Our target was the small ribosomal subunit protein eS17 from Heimdallarchaeum, or possibly one domain of it: MGNVRTSQIKKLAKQIVRDFHDQLNLDFQNNKHVVEQVCSPMTKHMRNRIAGYVTRIMRKFQDKTIQVLEEL

We started from this 93-residue minibinder: DEDIFKILKIFIKIKKIFKEYENKKISASKFEKIASELFKELLKVLKKIHKKVGDEAEKIIKSLQEAFKKGKSFEEYKKDLKKLEKFVQEKLQ

Co-folded model of the target and the binder:
């Protein structure tokens, strides 16, 4: 199984949020397009997994569970 | 796979530094230094996986860096980076 593990997916998502939060929002489709643009050599399945976790992180900012990027 | 994860991390960092330079958050000197370091890290992983792919990627990277130093626009540099990304994607599938 050469797949990128869930912990690695979370790490990539956190990195993308830290680096590109100004292009991210609460809309999964927007976040999926941003992930595709910033992380090219990946499968569609992996892109969707990363985008899902990115969207969850953005919702935490919206509901103030997280307030600053350093909390990631 | 750990090597694929490393490649993805490095490309995200490269895109970040290109964005920071475009947004004037860093100097041209700092941009070139950081980009060069990231390209070296990328090449190390690529050569580990596939020496011939890494050698070809090295030629592409040297060419795009030299062209930018000689006055190619940043917009063209971004297009050249996309070509590198496509090359890597195709060779690692």
């Amino acid at each position: 199984m050469g797949n990128v593990r869930t912990s690695q997916i979370k790490k990539l998502a956190k990195q993308i949020v830290r680096d590109f939060h100004d292009q991210l929002n609460l809309d999964f489709q927007n976040n999926k397009h941003v992930v595709e643009q910033v992380c090219s050599p990946m499968t569609k399945h992996m892109r969707n997994r990363i985008a899902g976790y990115v969207t969850r992180i953005m919702r935490k900012f919206q509901d103030k569970t997280i307030q600053v990027l350093e909390e990631l | 796979d750990e090597d694929i994860f490393k490649i993805l991390k490095i490309f995200i960092k490269i895109k970040k530094i290109f964005k920071e330079y475009e947004n004037k958050k860093i100097s041209a000197s700092k941009f070139e230094k950081i980009a060069s370091e990231l390209f070296k890290e990328l090449l190390k992983v690529l050569k580990k996986i596939h020496k011939k792919v890494g050698d070809e990627a090295e030629k592409i990277i040297k060419s795009l860096q030299e062209a930018f130093k000689k006055g190619k626009s940043f917009e063209e540099y971004k297009k050249d980076l996309k070509k590198l990304e496509k090359f890597v994607q195709e060779k690692l599938q």

Binder helix 1 lay along target Q8, L12, Q15, I16, D19 and F20, and also met the stretch from Q37 to M42. Binder helix 4 approached the target loop at S40 and P41.

The structures and outcomes you will hear about are all predictions, with no affinity measurements behind them. Each variant was compared with the best design so far, the reference.

## Variant 1

D1Y at the binder's N-terminus and K19Y in helix 1 were together predicted to be damaging. Position 1 hardly reached the target either way. Y19 still rested on target F20 and added Q23, but lost lysine's hydrogen bond to the D19 backbone and its salt bridge with D22, a plausible cost beside an acidic patch.

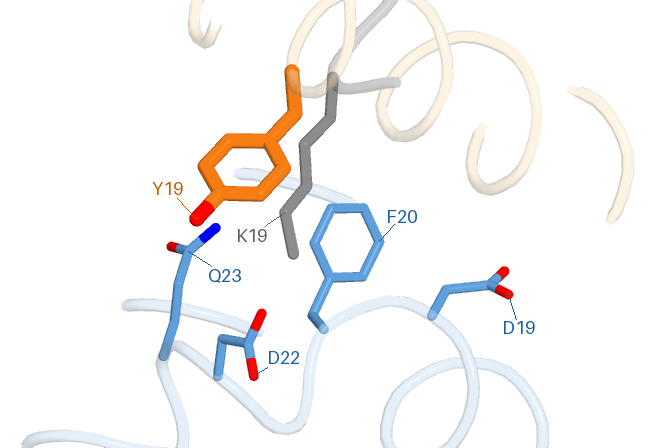
K19Y near target D19, F20, D22 and Q23, with the old side chain gray, the new one orange and target residues blue. Dashes in these pictures mark polar contacts in a single prediction; some don't hold up in repeat predictions, and the text doesn't count them.

## Variant 2

K9M and I12V, both in helix 1, were predicted to be advantageous. Methionine traded a backbone hydrogen bond with target Q15 for packing against K11, L12 and Q15, perhaps suiting that partly nonpolar surface. The smaller valine let go of Q15 but kept I16 and C39. Both swaps entered the reference, with the credit unresolved.

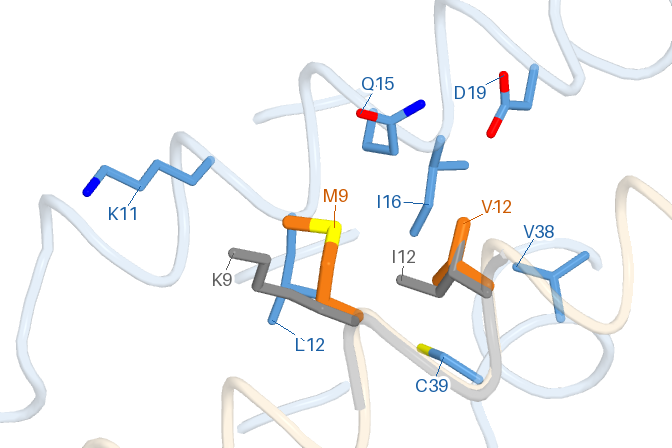
K9M and I12V beside target K11, L12, Q15, I16 and C39.

## Variant 3

The prediction for K15H in helix 1 with Q89N in helix 4 was advantageous, and both were carried forward. Like lysine, histidine bonded to the target's Q37 backbone and packed on V38. Asparagine kept glutamine's contacts with target S40 and M42, dropping a bond to P41. Binder V12 gained a backbone bond to target V38, and binder K82 gained bonds to Q37 and S40, so the pair may have improved the overall seating.

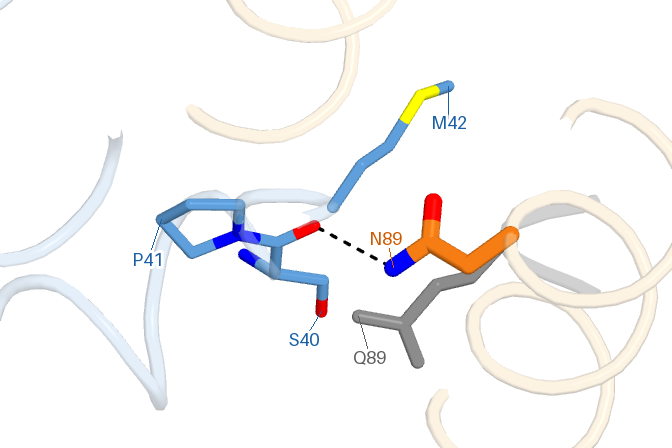
Q89N beside target S40, P41 and M42.

## Variant 4

E85D in helix 4 and Q93N at the C-terminus were predicted to be tolerated, leaving the reference unchanged. The shorter aspartate lost its hydrogen bond to target S40, which therefore seemed dispensable. Asparagine preserved the bond to the target's M42 backbone and reached M1.

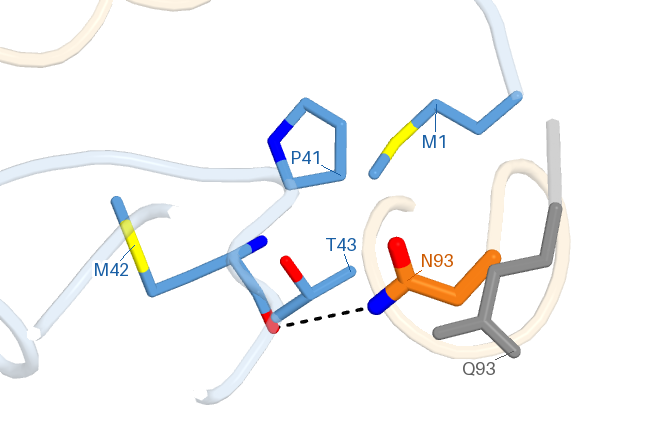
Q93N with target M1, P41, M42 and T43.

## Variant 5

Next came K19H and Q93W, predicted to be severely damaging. Histidine retained target F20 but lost D19 and D22. Tryptophan spread over target G2, T43 and M46 and bonded to the backbone of P41 instead of M42. That extra packing may not have repaid the lost charge pair, though the bulky ring could itself have hurt.

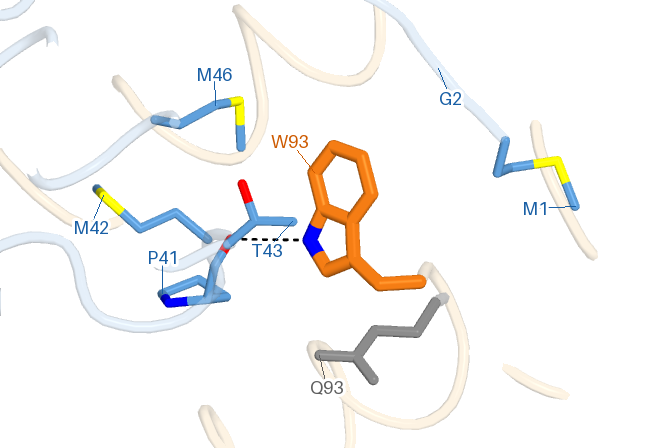
Q93W among target G2, P41, M42, T43 and M46.

## Variant 6

Early in helix 1, E2D and F5H were predicted to be tolerated, and the reference stood. Aspartate turned a glancing contact with target Q8 into a hydrogen bond. Histidine kept phenylalanine's packing on target Q8 and L12 and bonded to the Q8 backbone, while binder M9 took over target K11. This edge apparently accepted a polar ring.

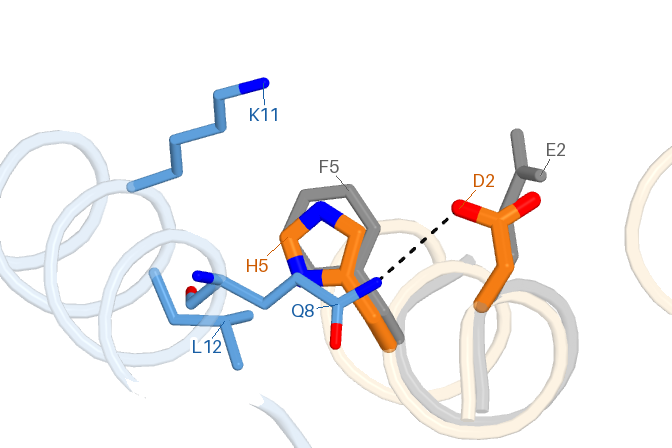
E2D and F5H facing target Q8, K11 and L12.

## Variant 7

H15L combined with K19Y was predicted to be severely damaging. Leucine still packed on target V38, but its side chain could not hydrogen-bond to Q37. Tyrosine lost the D19 bond and offered target D22 only a neutral hydrogen bond. With binder V12 and K82 also losing bonds, the polar anchoring appeared to loosen broadly.

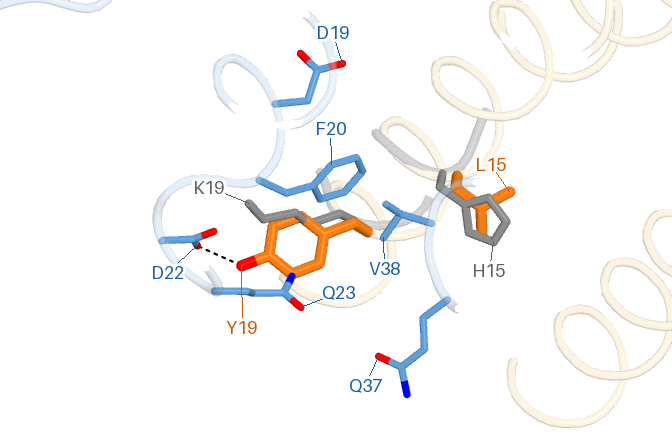
H15L and K19Y near target D19, F20, D22, Q37 and V38.

## Variant 8

For D1F with K16A in helix 1, the prediction was that both would be tolerated, and neither was kept. Phenylalanine gave up a backbone bond with target N3 and merely brushed Q8. Alanine maintained lysine's packing on target D19 and added F20, suggesting that position 16 needed no charge.

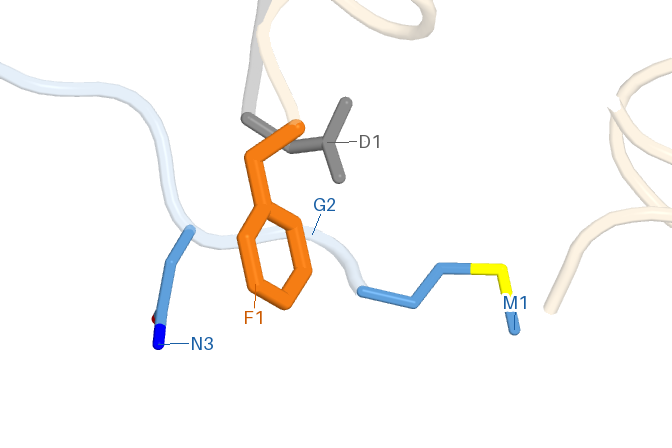
D1F beside target M1, G2 and N3.

## Variant 9

D1E and N89L were predicted to be damaging. Glutamate lost the backbone bond with target N3. Leucine packed on target S40 and M42 without asparagine's hydrogen bond, while binder F11 and V12 lost their respective contacts with target C39 and V38. Since position 1 had already accepted a larger change, the fit at 89 was the likelier cause.

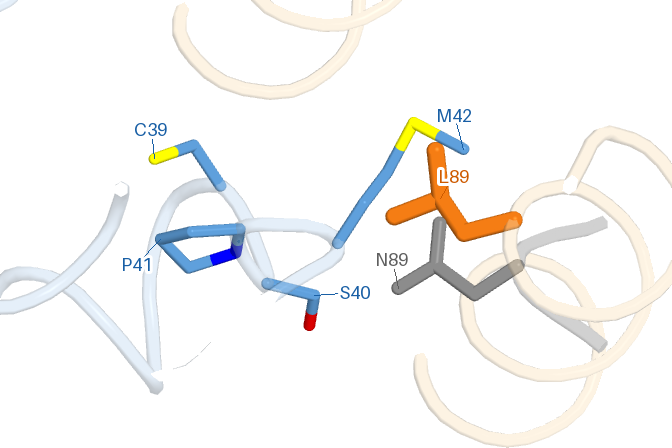
N89L against target C39, S40, P41 and M42.

## Variant 10

I4F and V12M, both in helix 1, were predicted to be severely damaging. Phenylalanine exchanged target G2 and M42 for M1 and M46, keeping V4. Methionine added target L12 and Q15 to I16 and C39, but the backbone bond with V38 disappeared. Either larger side chain may have held the helix out of place.

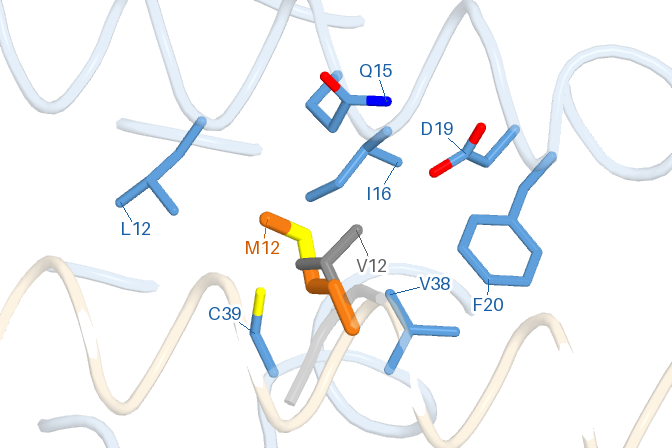
V12M among target L12, Q15, I16, V38 and C39.

## Variant 11

In helix 4, N89F with L92Y was predicted to be damaging. F89 kept target M42 but lost the bond to S40, and Y92 left M42 without finding a steady partner. Binder K82 also let go of target S40. The paired rings probably fitted this loop poorly.

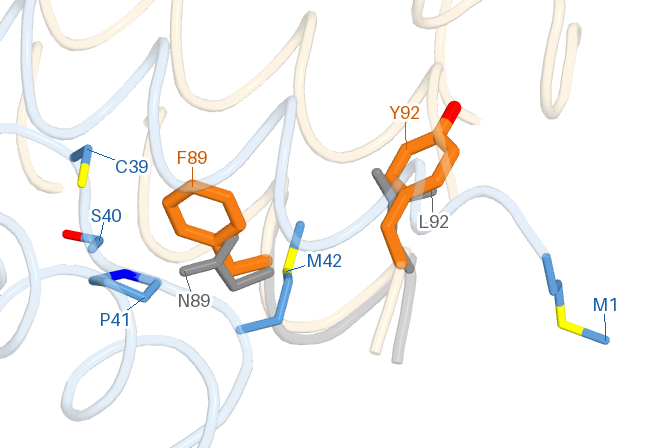
N89F and L92Y near target S40, P41 and M42.

## Variant 12

D1G and E2R, at the binder's tip, were predicted to be tolerated, so the reference remained. Glycine kept the bond with target N3, which required only backbone. Arginine, like glutamate, just grazed target Q8, so reversing that charge seemed to matter little.

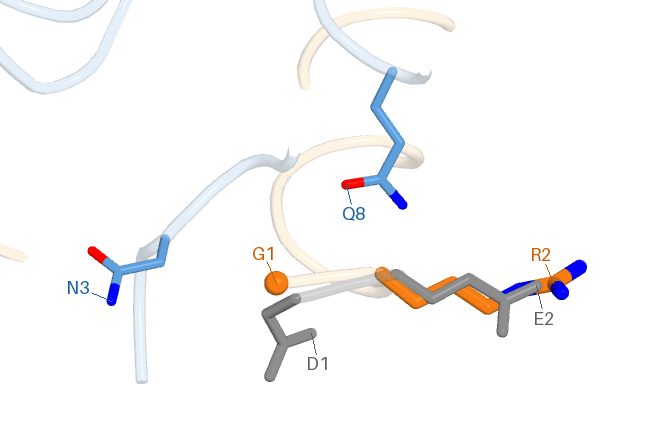
D1G and E2R beside target N3 and Q8.

## Variant 13

V12I together with K19R was predicted to be tolerated, without displacing the reference. Isoleucine, branched near the backbone like valine, preserved target I16, C39 and the V38 bond, and added L12. Arginine lost the bond to target D19 but kept F20 and the D22 salt bridge. That pointed to charge as the useful feature at binder position 19.

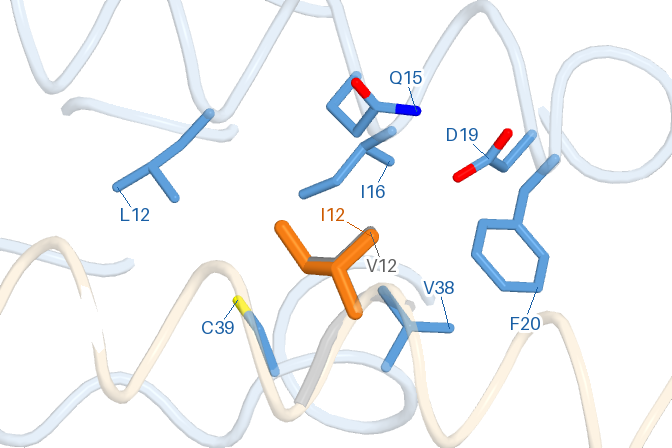
V12I among target L12, I16, V38 and C39.

## Variant 14

E2D, paired now with L92D, was predicted to be tolerated and was not adopted. D2 bonded to target Q8 and formed a salt bridge with R5, with no net gain for the pair. D92 lay against target M42 as leucine had, suggesting this spot need not be hydrophobic.

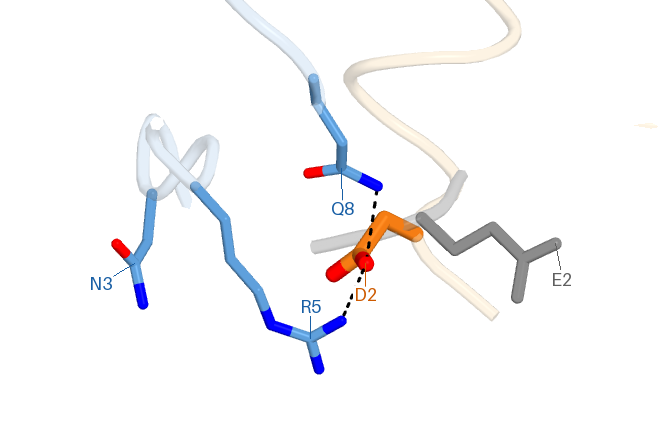
E2D near target N3, R5 and Q8.

## Variant 15

The combination of H15Y and helix 4's K82Q was predicted to be damaging. Tyrosine kept target V38 but lost the bond to the Q37 backbone. Glutamine, shorter than lysine and uncharged, lost both Q37 and S40. Both helices thus released Q37, a plausible reason for the decline.

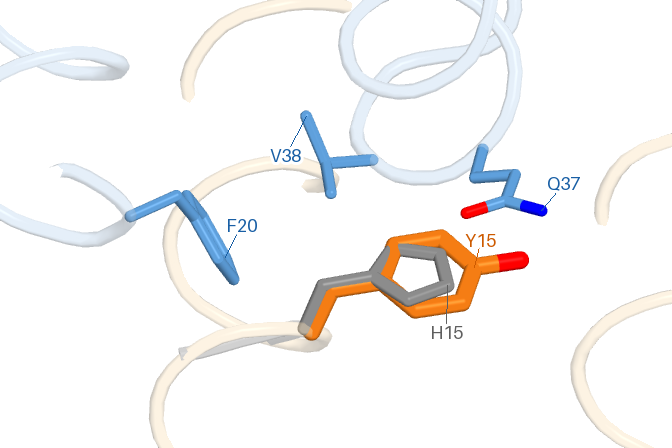
H15Y beside target F20, Q37 and V38.

## Variant 16

F5A and N89I were predicted to be tolerated, and the reference stayed. Alanine kept only target Q8, losing K11 and L12. Isoleucine packed on target M42 without bonding to S40, so that bond was apparently not essential. The contacts did not clearly explain why this pair fared better than those containing L89 or F89.

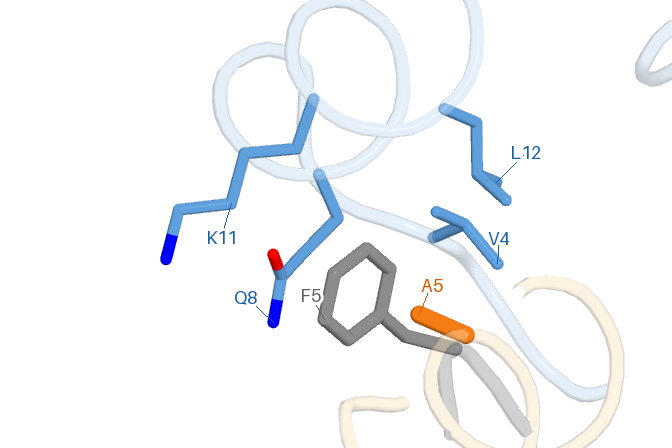
F5A facing target V4, Q8, K11 and L12.

## Variant 17

With D1S and M9Q, the prediction was tolerated, and the reference held. Serine moved the terminal backbone bond from target N3 to M1. Glutamine only skimmed target L12, where methionine had packed on L12 and Q15, hinting that this packing contributed little.

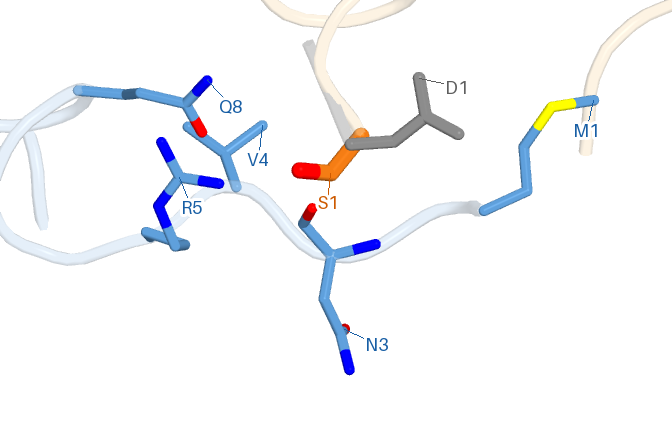
D1S near target M1, N3, V4 and R5.

## Variant 18

D1K and E85I were predicted to be tolerated, and neither was retained. Lysine lost the bond with target N3 and barely met R5. Isoleucine gave up glutamate's hydrogen bond to target S40, again suggesting that position 85 could do without it.

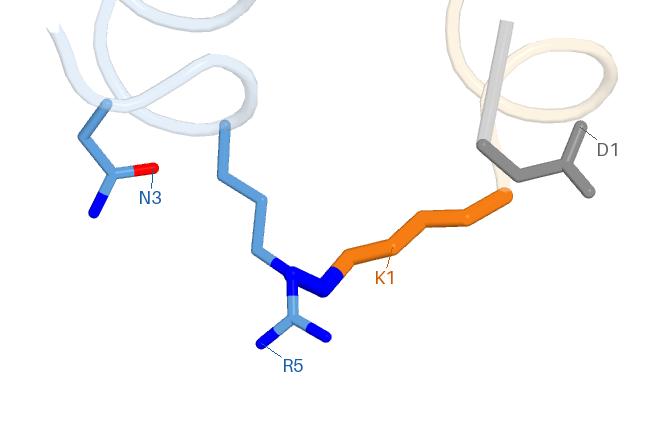
D1K beside target N3 and R5.

## The design and its target

The best design was variant 3, carrying K9M, I12V, K15H and Q89N. It was predicted to be strongly advantageous relative to the start, with a confidently modelled interface.

Its sequence was: DEDIFKILMIFVKIHKIFKEYENKKISASKFEKIASELFKELLKVLKKIHKKVGDEAEKIIKSLQEAFKKGKSFEEYKKDLKKLEKFVNEKLQ

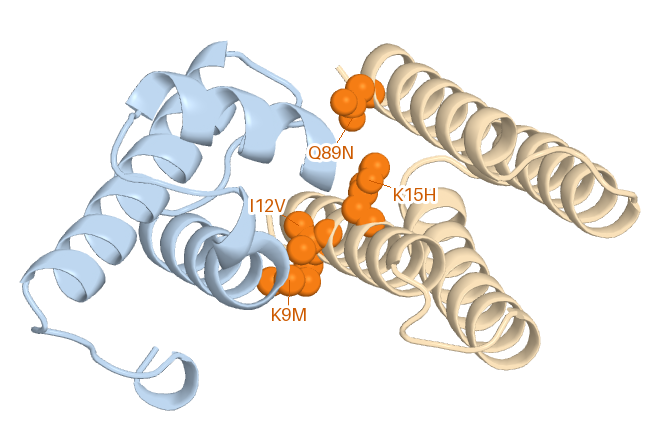
The final complex, with the target pale blue, the binder pale orange and the side chains that differ from the start as orange spheres.

So what did this target want? Because swaps came in pairs, each preference is an inference. The predictions favored a compact, branched valine or isoleucine at binder position 12, against target I16 and C39. They favored a hydrogen-bond donor that could reach the target's Q37 backbone, histidine at 15 supported by lysine at 82, and a positive lysine or arginine at 19, facing target D22. At binder position 89, beside target S40 and M42, asparagine or isoleucine suited.

Binder positions 1, 2, 5, 9, 16 and 85 looked more forgiving. The predictions argued against tyrosine or histidine at 19, leucine or tyrosine at 15, methionine at 12, and leucine or phenylalanine at 89. Large rings at 4, 92 and 93 also appeared only in damaging pairs. Overall, they favored compact packing with the polar anchors intact over added bulk.